The starting design was an antibody Fv set against a mostly acidic, loop-rich face of bacterial 8-oxo-dGTP diphosphatase. All structures and outcomes here were predicted by a model, not measured.

Target: MNRVTAATFIIVRPSKEILMQLRDADSKRYQNSWCFPGGTVEPDEDEIKTIIREIKEEYELDMDAEDCKELMIHDLSYGVSAKVFVCTPDADQNPVLHEGADMKWMKLDEIKKLQLGFEQEKIIPKLEEFLRDNH

Starting design: VH: EVQLVESGGGLIQPGGSLRLSCAASGFNFDDYGMSWVRQAPGKGLEWVSVIYILGSSYYADSVKGRFTISRDNSKNTLYLQMSSLRAEDTAVYYCARRSNGRLAYWGQGTMVTVSS VL: DIQMTQSPFTLSASVGDRVTITCRASQSIFNFLNWYQQKPGKAPKLLIYAASNLQSGVPSRFSGSESGTDFTLTISSLQPEDFATYYCQQSYSFPRTFGQGTKVEIK

A model of the two together, with the target as the first chain:
């Protein structure tokens, strides 16, 4: 059983668009790939507090724990497991990019055409189900 | 059981200052954003302020620059520091626990009267 | 600021009546709309969130719906405890704004 050591966040706005992040060319893994971002769980945090901190650091978006819903555990082939959350910030907040080369709001149909970093294509079926069930 | 209890209201003259407190119990206070909402006598509800779990805060234009929301997680207490009070600040002030823009848990309110 | 316009301002109804209250947003707010009930001398109580979701512990006679920028709260069969003032509230943008309220009175 892999211990969860990372957390991944998927930001969705009212139009059902998802905020994707392009990894920059000097990243150690998955250079120039679109991804759902995230981070390592710190010793004094749980996964929900990790993503709230990372969302603020990477995008300057404010979140509360109840704005984030657990979606799944994503097991990576190199032994890392990430807990994945869908997060819905207040709609009047606008992201400011602080990490990565670019960001873009995309519909799920657009994302399905991308090769994603971190084996994240495996997340898409669960995300689609979640968005369909949550009107 | 979630409980929110406001205190610190009273009669104050225009231009005065007052600090409201909201004692929270029955939930992990650190995990939730908190809001203040007010209601002038015989009037509707008016949102005043929110503070998020990492300390960022937002205000209604009518109170911006005069009111400061804060929290002390070690005491499970939310604060509203009000200064430069005006007659139009007369209201019952409610604290509420925030979740994605909705307020499911409210205190009983504390009355602030600003009158000369 | 997003203005929320409720109608009617006051509504007289009898126990058992179907009651509808309308709230119009001055711009698109998607489903970021809540309904609250308030009785005299009490704090508001959340009834409906995200336009149509029933808050835990709220009777199923309450429901919400949306069409564009128009939002409706419906009480399918009014009960004696439902005589109160009802507020809509948008949670789409800052500042958060409430409608002016609809008072439901006994006929």
């Amino acid at each position: 059983m892999n211990r969860v050591t990372a957390a991944t966040f998927i930001i969705v706005r009212p139009s059902k668009e998802i905020l994707m992040q392009l990894r920059d060319a000097d990243s150690k893994r998955y250079q120039n790939s679109w991804c759902f971002p995230g981070g390592t769980v710190e010793p004094d945090e749980d996964e929900i507090k990790t993503i709230i901190r990372e969302i603020k650091e990477e995008y300057e978006l404010d979140m509360d724990a109840e704005d984030c819903k657990e979606l799944m555990i994503h097991d990576l082939s190199y032994g890392v497991s990430a807990k994945v959350f869908v997060c819905t910030p207040d709609a009047d907040q606008n992201p400011v990019l602080h990490e990565g080369a670019d960001m873009k709001w995309m519909k799920l149909d657009e994302i399905k055409k991308l090769q994603l970093g971190f084996e994240q294509e495996k997340i898409i079926p669960k995300l689609e189900e979640f968005l369909r069930d949550n009107h | 059981e979630v409980q929110l209890v406001e205190s610190g209201g009273g009669l104050i003259q225009p231009g005065g200052s007052l600090r409201l407190s909201c004692a929270a119990s029955g939930f992990n206070f650190d995990d939730y954003g908190m809001s203040w909402v007010r209601q002038a006598p015989g009037k509707g509800l008016e949102w005043v302020s929110v503070i998020y779990i990492l300390g960022s805060s937002y205000y209604a234009d009518s109170v911006k620059g005069r009111f400061t929301i804060s929290r002390d997680n070690s005491k499970n207490t939310l604060y509203l520091q009000m200064s430069s009070l005006r007659a139009e600040d007369t209201a019952v002030y409610y604290c509420a626990r925030r979740s994605n823009g909705r307020l499911a848990y409210w205190g009983q309110g504390t009355m602030v009267t600003v009158s000369s | 600021d997003i203005q929320m316009t409720q109608s009617p301002f006051t509504l007289s109804a009898s126990v058992g009546d179907r009651v509808t209250i309308t709230c119009r947003a001055s711009q698109s707010i998607f489903n970021f709309l809540n309904w609250y009930q308030q009785k005299p001398g009490k704090a508001p109580k959340l009834l409906i969130y995200a336009a149509s979701n029933l808050q835990s512990g709220v009777p199923s006679r309450f429901s919400g719906s949306e069409s564009g920028t128009d939002f409706t709260l419906t009480i399918s069969s009014l009960q004696p405890e439902d005589f109160a003032t009802y507020y809509c509230q948008q949670s789409y943008s800052f500042p958060r704004t409430f409608g002016q309220g609809t008072k439901v009175e006994i006929k």

Numbering ran sequentially along each chain. Heavy-chain R98 formed salt bridges with target D64, D67 and D90, and light-chain R96 with target D90 and D92. Heavy-chain I53 and L54 rested on target I52, while light-chain F30, F32 and Y92 gathered around target P14. Each trial mutated the best design so far, the parent sequence.

Trial 1 changed light-chain F to A at position 32 and R to A at position 96. As I read the prediction, this was a loss for binding. The variant could not be placed reliably. Alanine offered neither the ring that had covered target P14 nor the charge that had paired with D90 and D92, so either removal could have mattered.

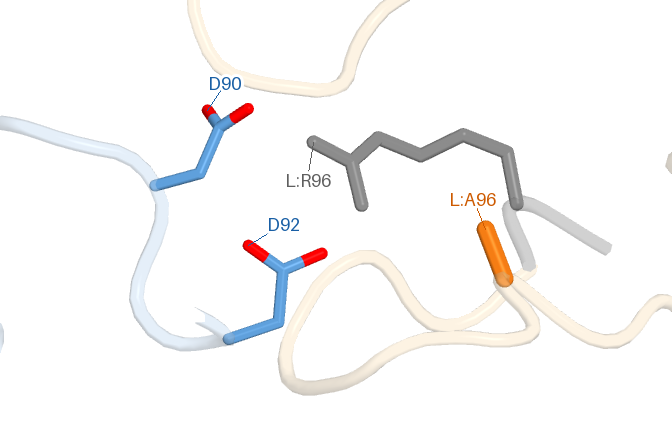
Light-chain R to A at position 96 beside target D90 and D92, with the old side chain gray, the new orange and the target blue. Dashes in these pictures mark polar contacts in a single prediction; the text goes by what most predictions agree on, which may be fewer bonds.

Trial 2 combined heavy-chain R to V at position 98 with light-chain F to L at position 30. The model said the pair weakened the interface. No dependable pose emerged, but valine could not form salt bridges with target D64, D67 and D90, and leucine may have fitted P14 less well.

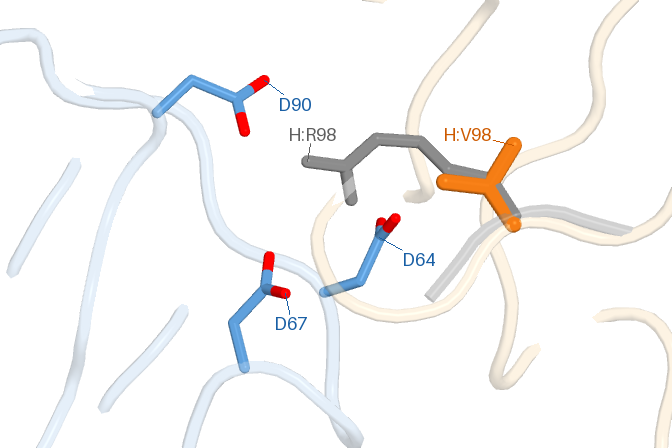
Heavy-chain R to V at position 98, overlaid on the parent pose, with target D64, D67 and D90.

Trial 3 introduced heavy-chain I to R at position 53 and light-chain F to I at position 30. With both included, the binder was expected to underperform the parent sequence. Its placement was uncertain. The old residues had lain against target I52 and P14 respectively, and a charge beside nonpolar I52 was one plausible cost.

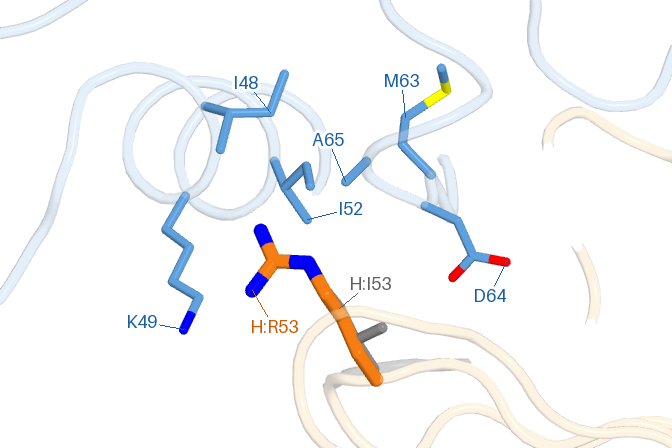
Heavy-chain I to R at position 53, overlaid on the parent pose, near target K49, I52 and D64.

Trial 4 changed heavy-chain I to H at position 53 alone. For this binder, the mutation hindered predicted binding. The new contacts were unresolved, but both results at this position suggested that target I52 preferred a hydrophobic neighbor.

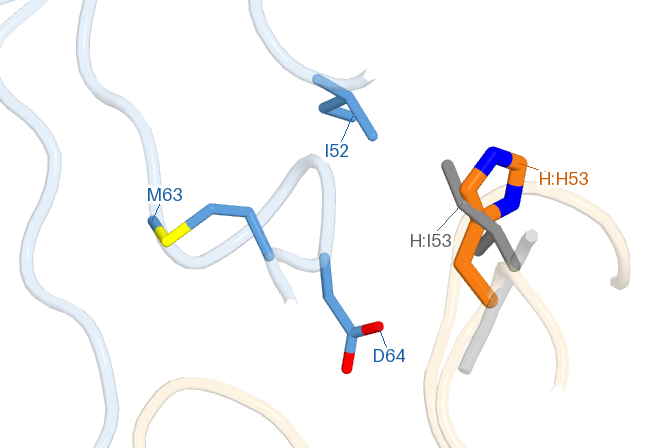
Heavy-chain I to H at position 53, with target I52, M63 and D64.

Trial 5 made heavy-chain Y to F at position 52 and Y to M at position 58. I read the pair as a predicted loss for binding. There was no trustworthy pose to inspect. Both tyrosine hydroxyls were gone, presumably along with their respective hydrogen bonds to target D90 and D62.

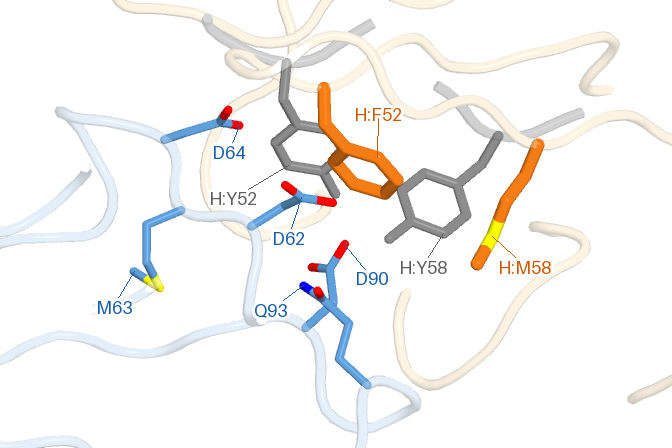
Heavy-chain Y to F at position 52 and Y to M at position 58, near target D62, D64 and D90.

Trial 6 paired heavy-chain R to K at position 98 with light-chain F to D at position 32. The model said this greatly strengthened the interface, and it became the parent sequence. Lysine kept the salt bridges to target D64, D67 and D90 and added packing against D90, while the aspartate still touched target P14. Heavy-chain Y52 also settled against target D90, and heavy-chain N100 gained a hydrogen bond to the target T88 backbone, though some packing was lost elsewhere. Lysine's compact charged tip may have suited the acidic cluster, but neither mutation was tested alone.

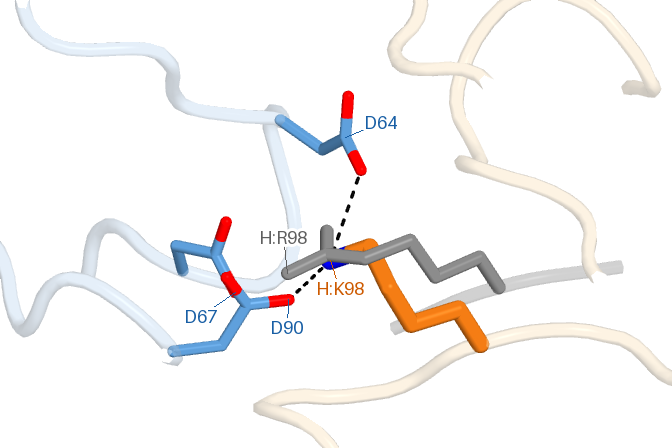
Heavy-chain R to K at position 98, with target D64, D67 and D90.

Trial 7 changed heavy-chain N to R at position 100. With it, the binder was expected to track the parent sequence closely, and it was not kept. Hydrogen bonds to target D67 and T88 gave way to packing on T88. Extra positive charge near an acidic surface perhaps offset their loss.

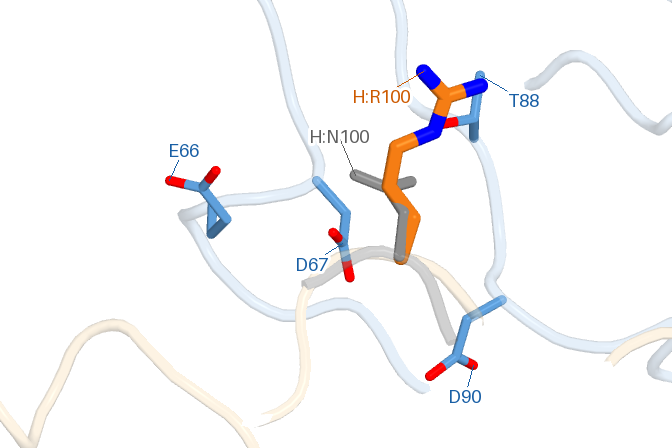
Heavy-chain N to R at position 100, near target D67 and T88.

Trial 8 changed heavy-chain G to Y at position 33. For this binder, that severely hindered predicted binding. The glycine backbone had hydrogen-bonded to target D64, and the variant found no convincing pose. So close an approach probably left no room for a ring.

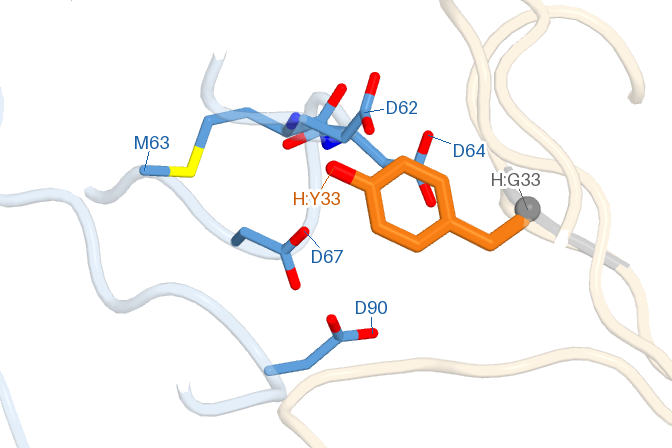
Heavy-chain G to Y at position 33, overlaid on the parent pose, near target D62, D64 and D67.

Trial 9 changed heavy-chain N to Q at position 100. The way I saw it, this was a predicted gain, and it was carried forward. Glutamine kept hydrogen bonds to target D67 and the T88 backbone, although its own backbone bond to D67 lapsed and light-chain D32 left target P14. The longer amide may have reached its partners more comfortably, but the contacts alone did not explain the gain.

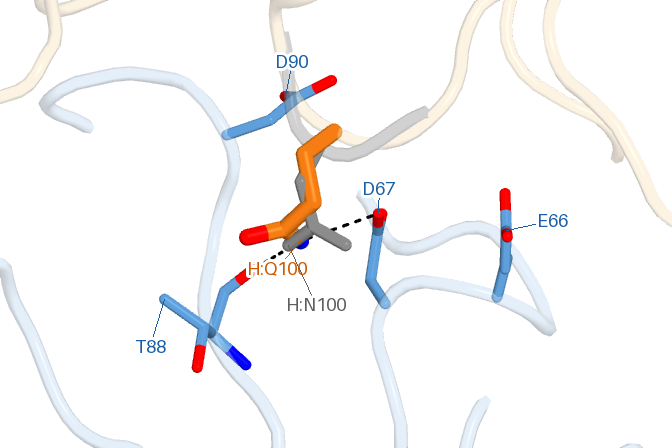
Heavy-chain N to Q at position 100, near target D67 and T88.

Trial 10 made heavy-chain G to M at position 33 and S to Q at position 56. The model said these sharply weakened the interface, and it could not settle on a pose. Crowding near target D64 again seemed likely, though glutamine could also have disturbed serine's hydrogen bonds to target K56 and D62.

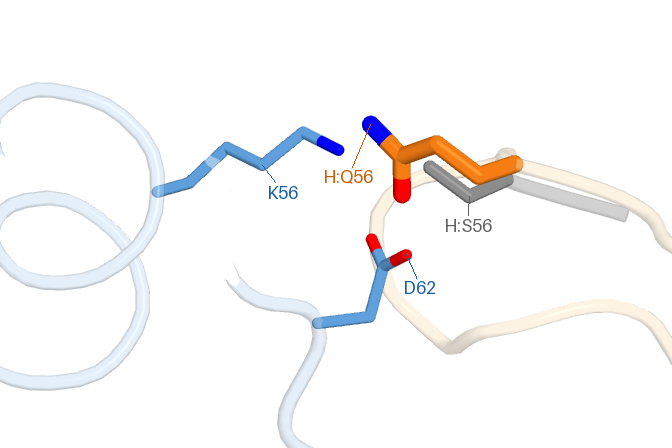
Heavy-chain S to Q at position 56, overlaid on the parent pose, with target K56 and D62.

Trial 11 introduced light-chain S to T at position 91 and F to M at position 94. With both included, the binder was predicted to outbind the parent sequence, which it replaced. Threonine, like serine, only grazed the target. Flexible methionine lay against target D92, whereas phenylalanine had by then rested on A91. Heavy-chain D31 traded its salt bridge with target K49 for a backbone hydrogen bond with E66, and heavy-chain I53 reached target A65, so the benefit may have come from a broader resettling.

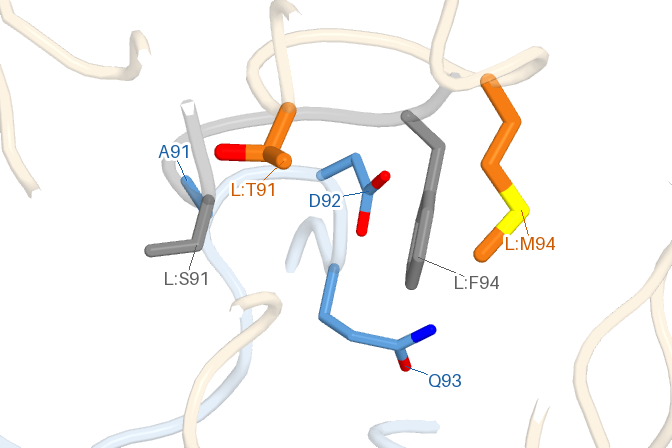
Light-chain S to T at position 91 and F to M at position 94, with target A91, D92 and Q93.

Trial 12 changed heavy-chain S to N at position 56. For this binder, it hindered modelled binding. Asparagine held on to target D62 but lost the hydrogen bond to target K56. Serine's small hydroxyl seemed better suited to serving both.

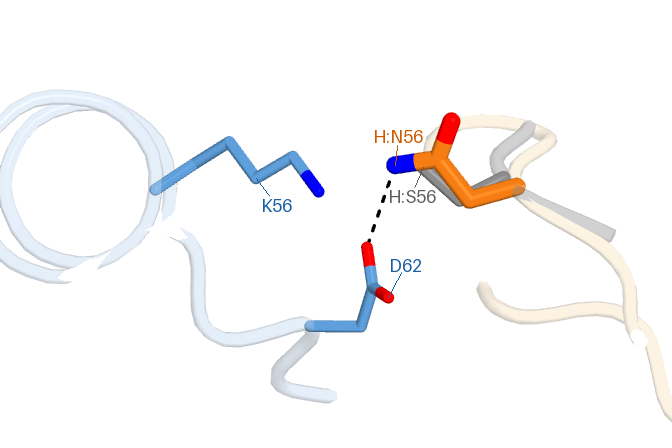
Heavy-chain S to N at position 56, with target K56 and D62.

Trial 13 combined heavy-chain Y to N at position 58 with light-chain D to V at position 32. I read this as a computed gain, and both joined the parent sequence. Asparagine gave up tyrosine's hydrogen bond to target D62. Valine touched target P14 as well as A91, where aspartate had reached only A91, and heavy-chain S99 gained a hydrogen bond to target E66. A nonpolar match for proline and alanine plausibly helped, though the mutations were not separated.

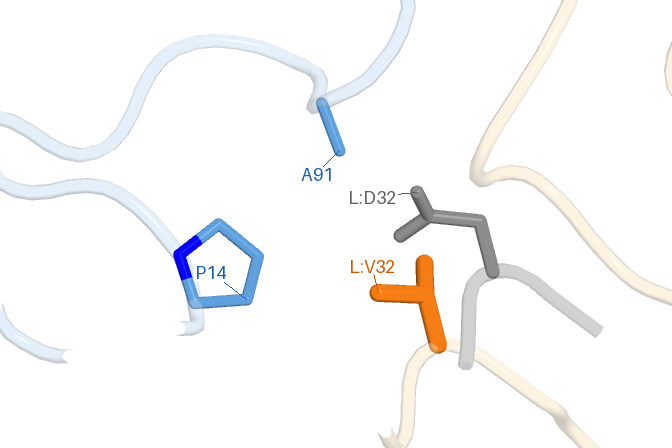
Light-chain D to V at position 32, with target P14 and A91.

Trial 14 made heavy-chain D to N at position 31 and K to N at position 98. Carrying these, the binder was expected to underperform the parent sequence. Position 31 kept its backbone bonds to target A65 and E66. Position 98 exchanged its salt bridges for a hydrogen bond to target D90, making the lost positive charge the likelier cause.

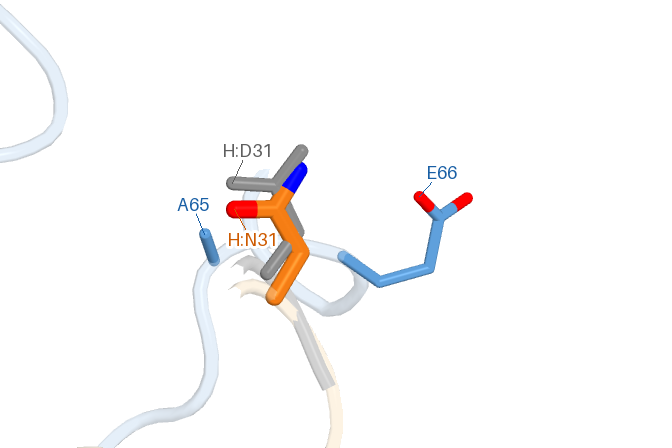
Heavy-chain D to N at position 31, with target A65 and E66.

Trial 15 paired heavy-chain Y to W at position 52 with light-chain N to S at position 53. For this binder, the pair was predicted to be about binding-neutral, and the parent sequence stood. Tryptophan preserved tyrosine's packing and hydrogen bond to target D90 and also reached Q93. Serine lost only a glancing contact with target H135.

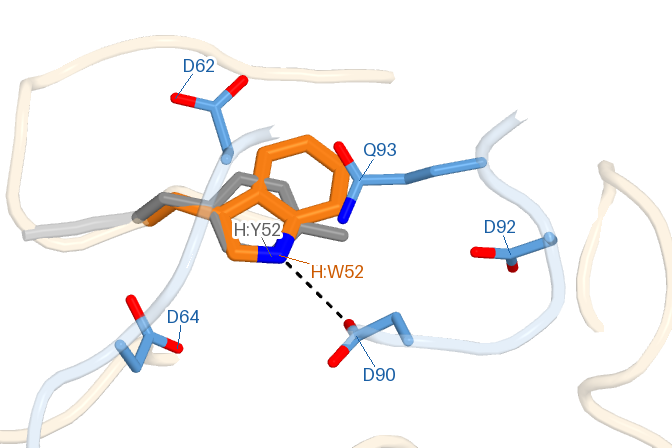
Heavy-chain Y to W at position 52, near target D62, D64, D90 and Q93.

The best design came from trial 13, with a confidently modelled interface and far better predicted binding than the start. It carried heavy-chain N58, K98 and Q100 and light-chain V32, T91 and M94.

Final design: VH: EVQLVESGGGLIQPGGSLRLSCAASGFNFDDYGMSWVRQAPGKGLEWVSVIYILGSSNYADSVKGRFTISRDNSKNTLYLQMSSLRAEDTAVYYCARKSQGRLAYWGQGTMVTVSS VL: DIQMTQSPFTLSASVGDRVTITCRASQSIFNVLNWYQQKPGKAPKLLIYAASNLQSGVPSRFSGSESGTDFTLTISSLQPEDFATYYCQQTYSMPRTFGQGTKVEIK

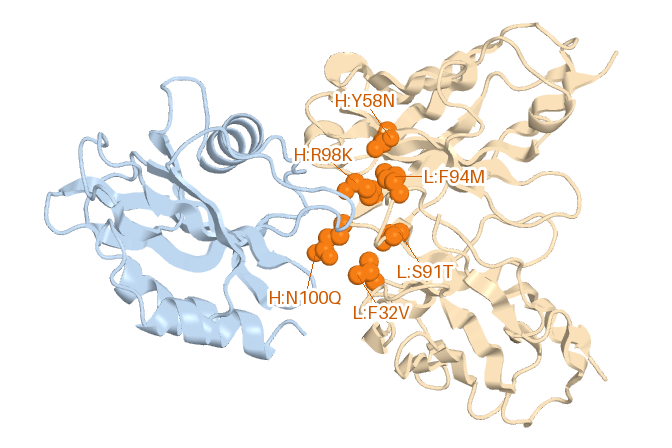
The final complex, with the target pale blue, the binder pale orange and side chains differing from the start as orange spheres.

Overall, the predictions favored positive charge against the target's aspartates: lysine at heavy-chain 98 for D64, D67 and D90, and arginine at light-chain 96 for D90 and D92. Around these they favored hydrogen bonding, with glutamine at heavy-chain 100, serine at heavy-chain 56 and an aromatic donor at heavy-chain 52. Nonpolar side chains suited heavy-chain 53 against target I52 and, on evidence from paired mutations, light-chain 32 and 94. The changes to avoid were bulk in place of heavy-chain G33, polar replacements for heavy-chain I53, amides in place of heavy-chain S56, and removal of either central positive charge.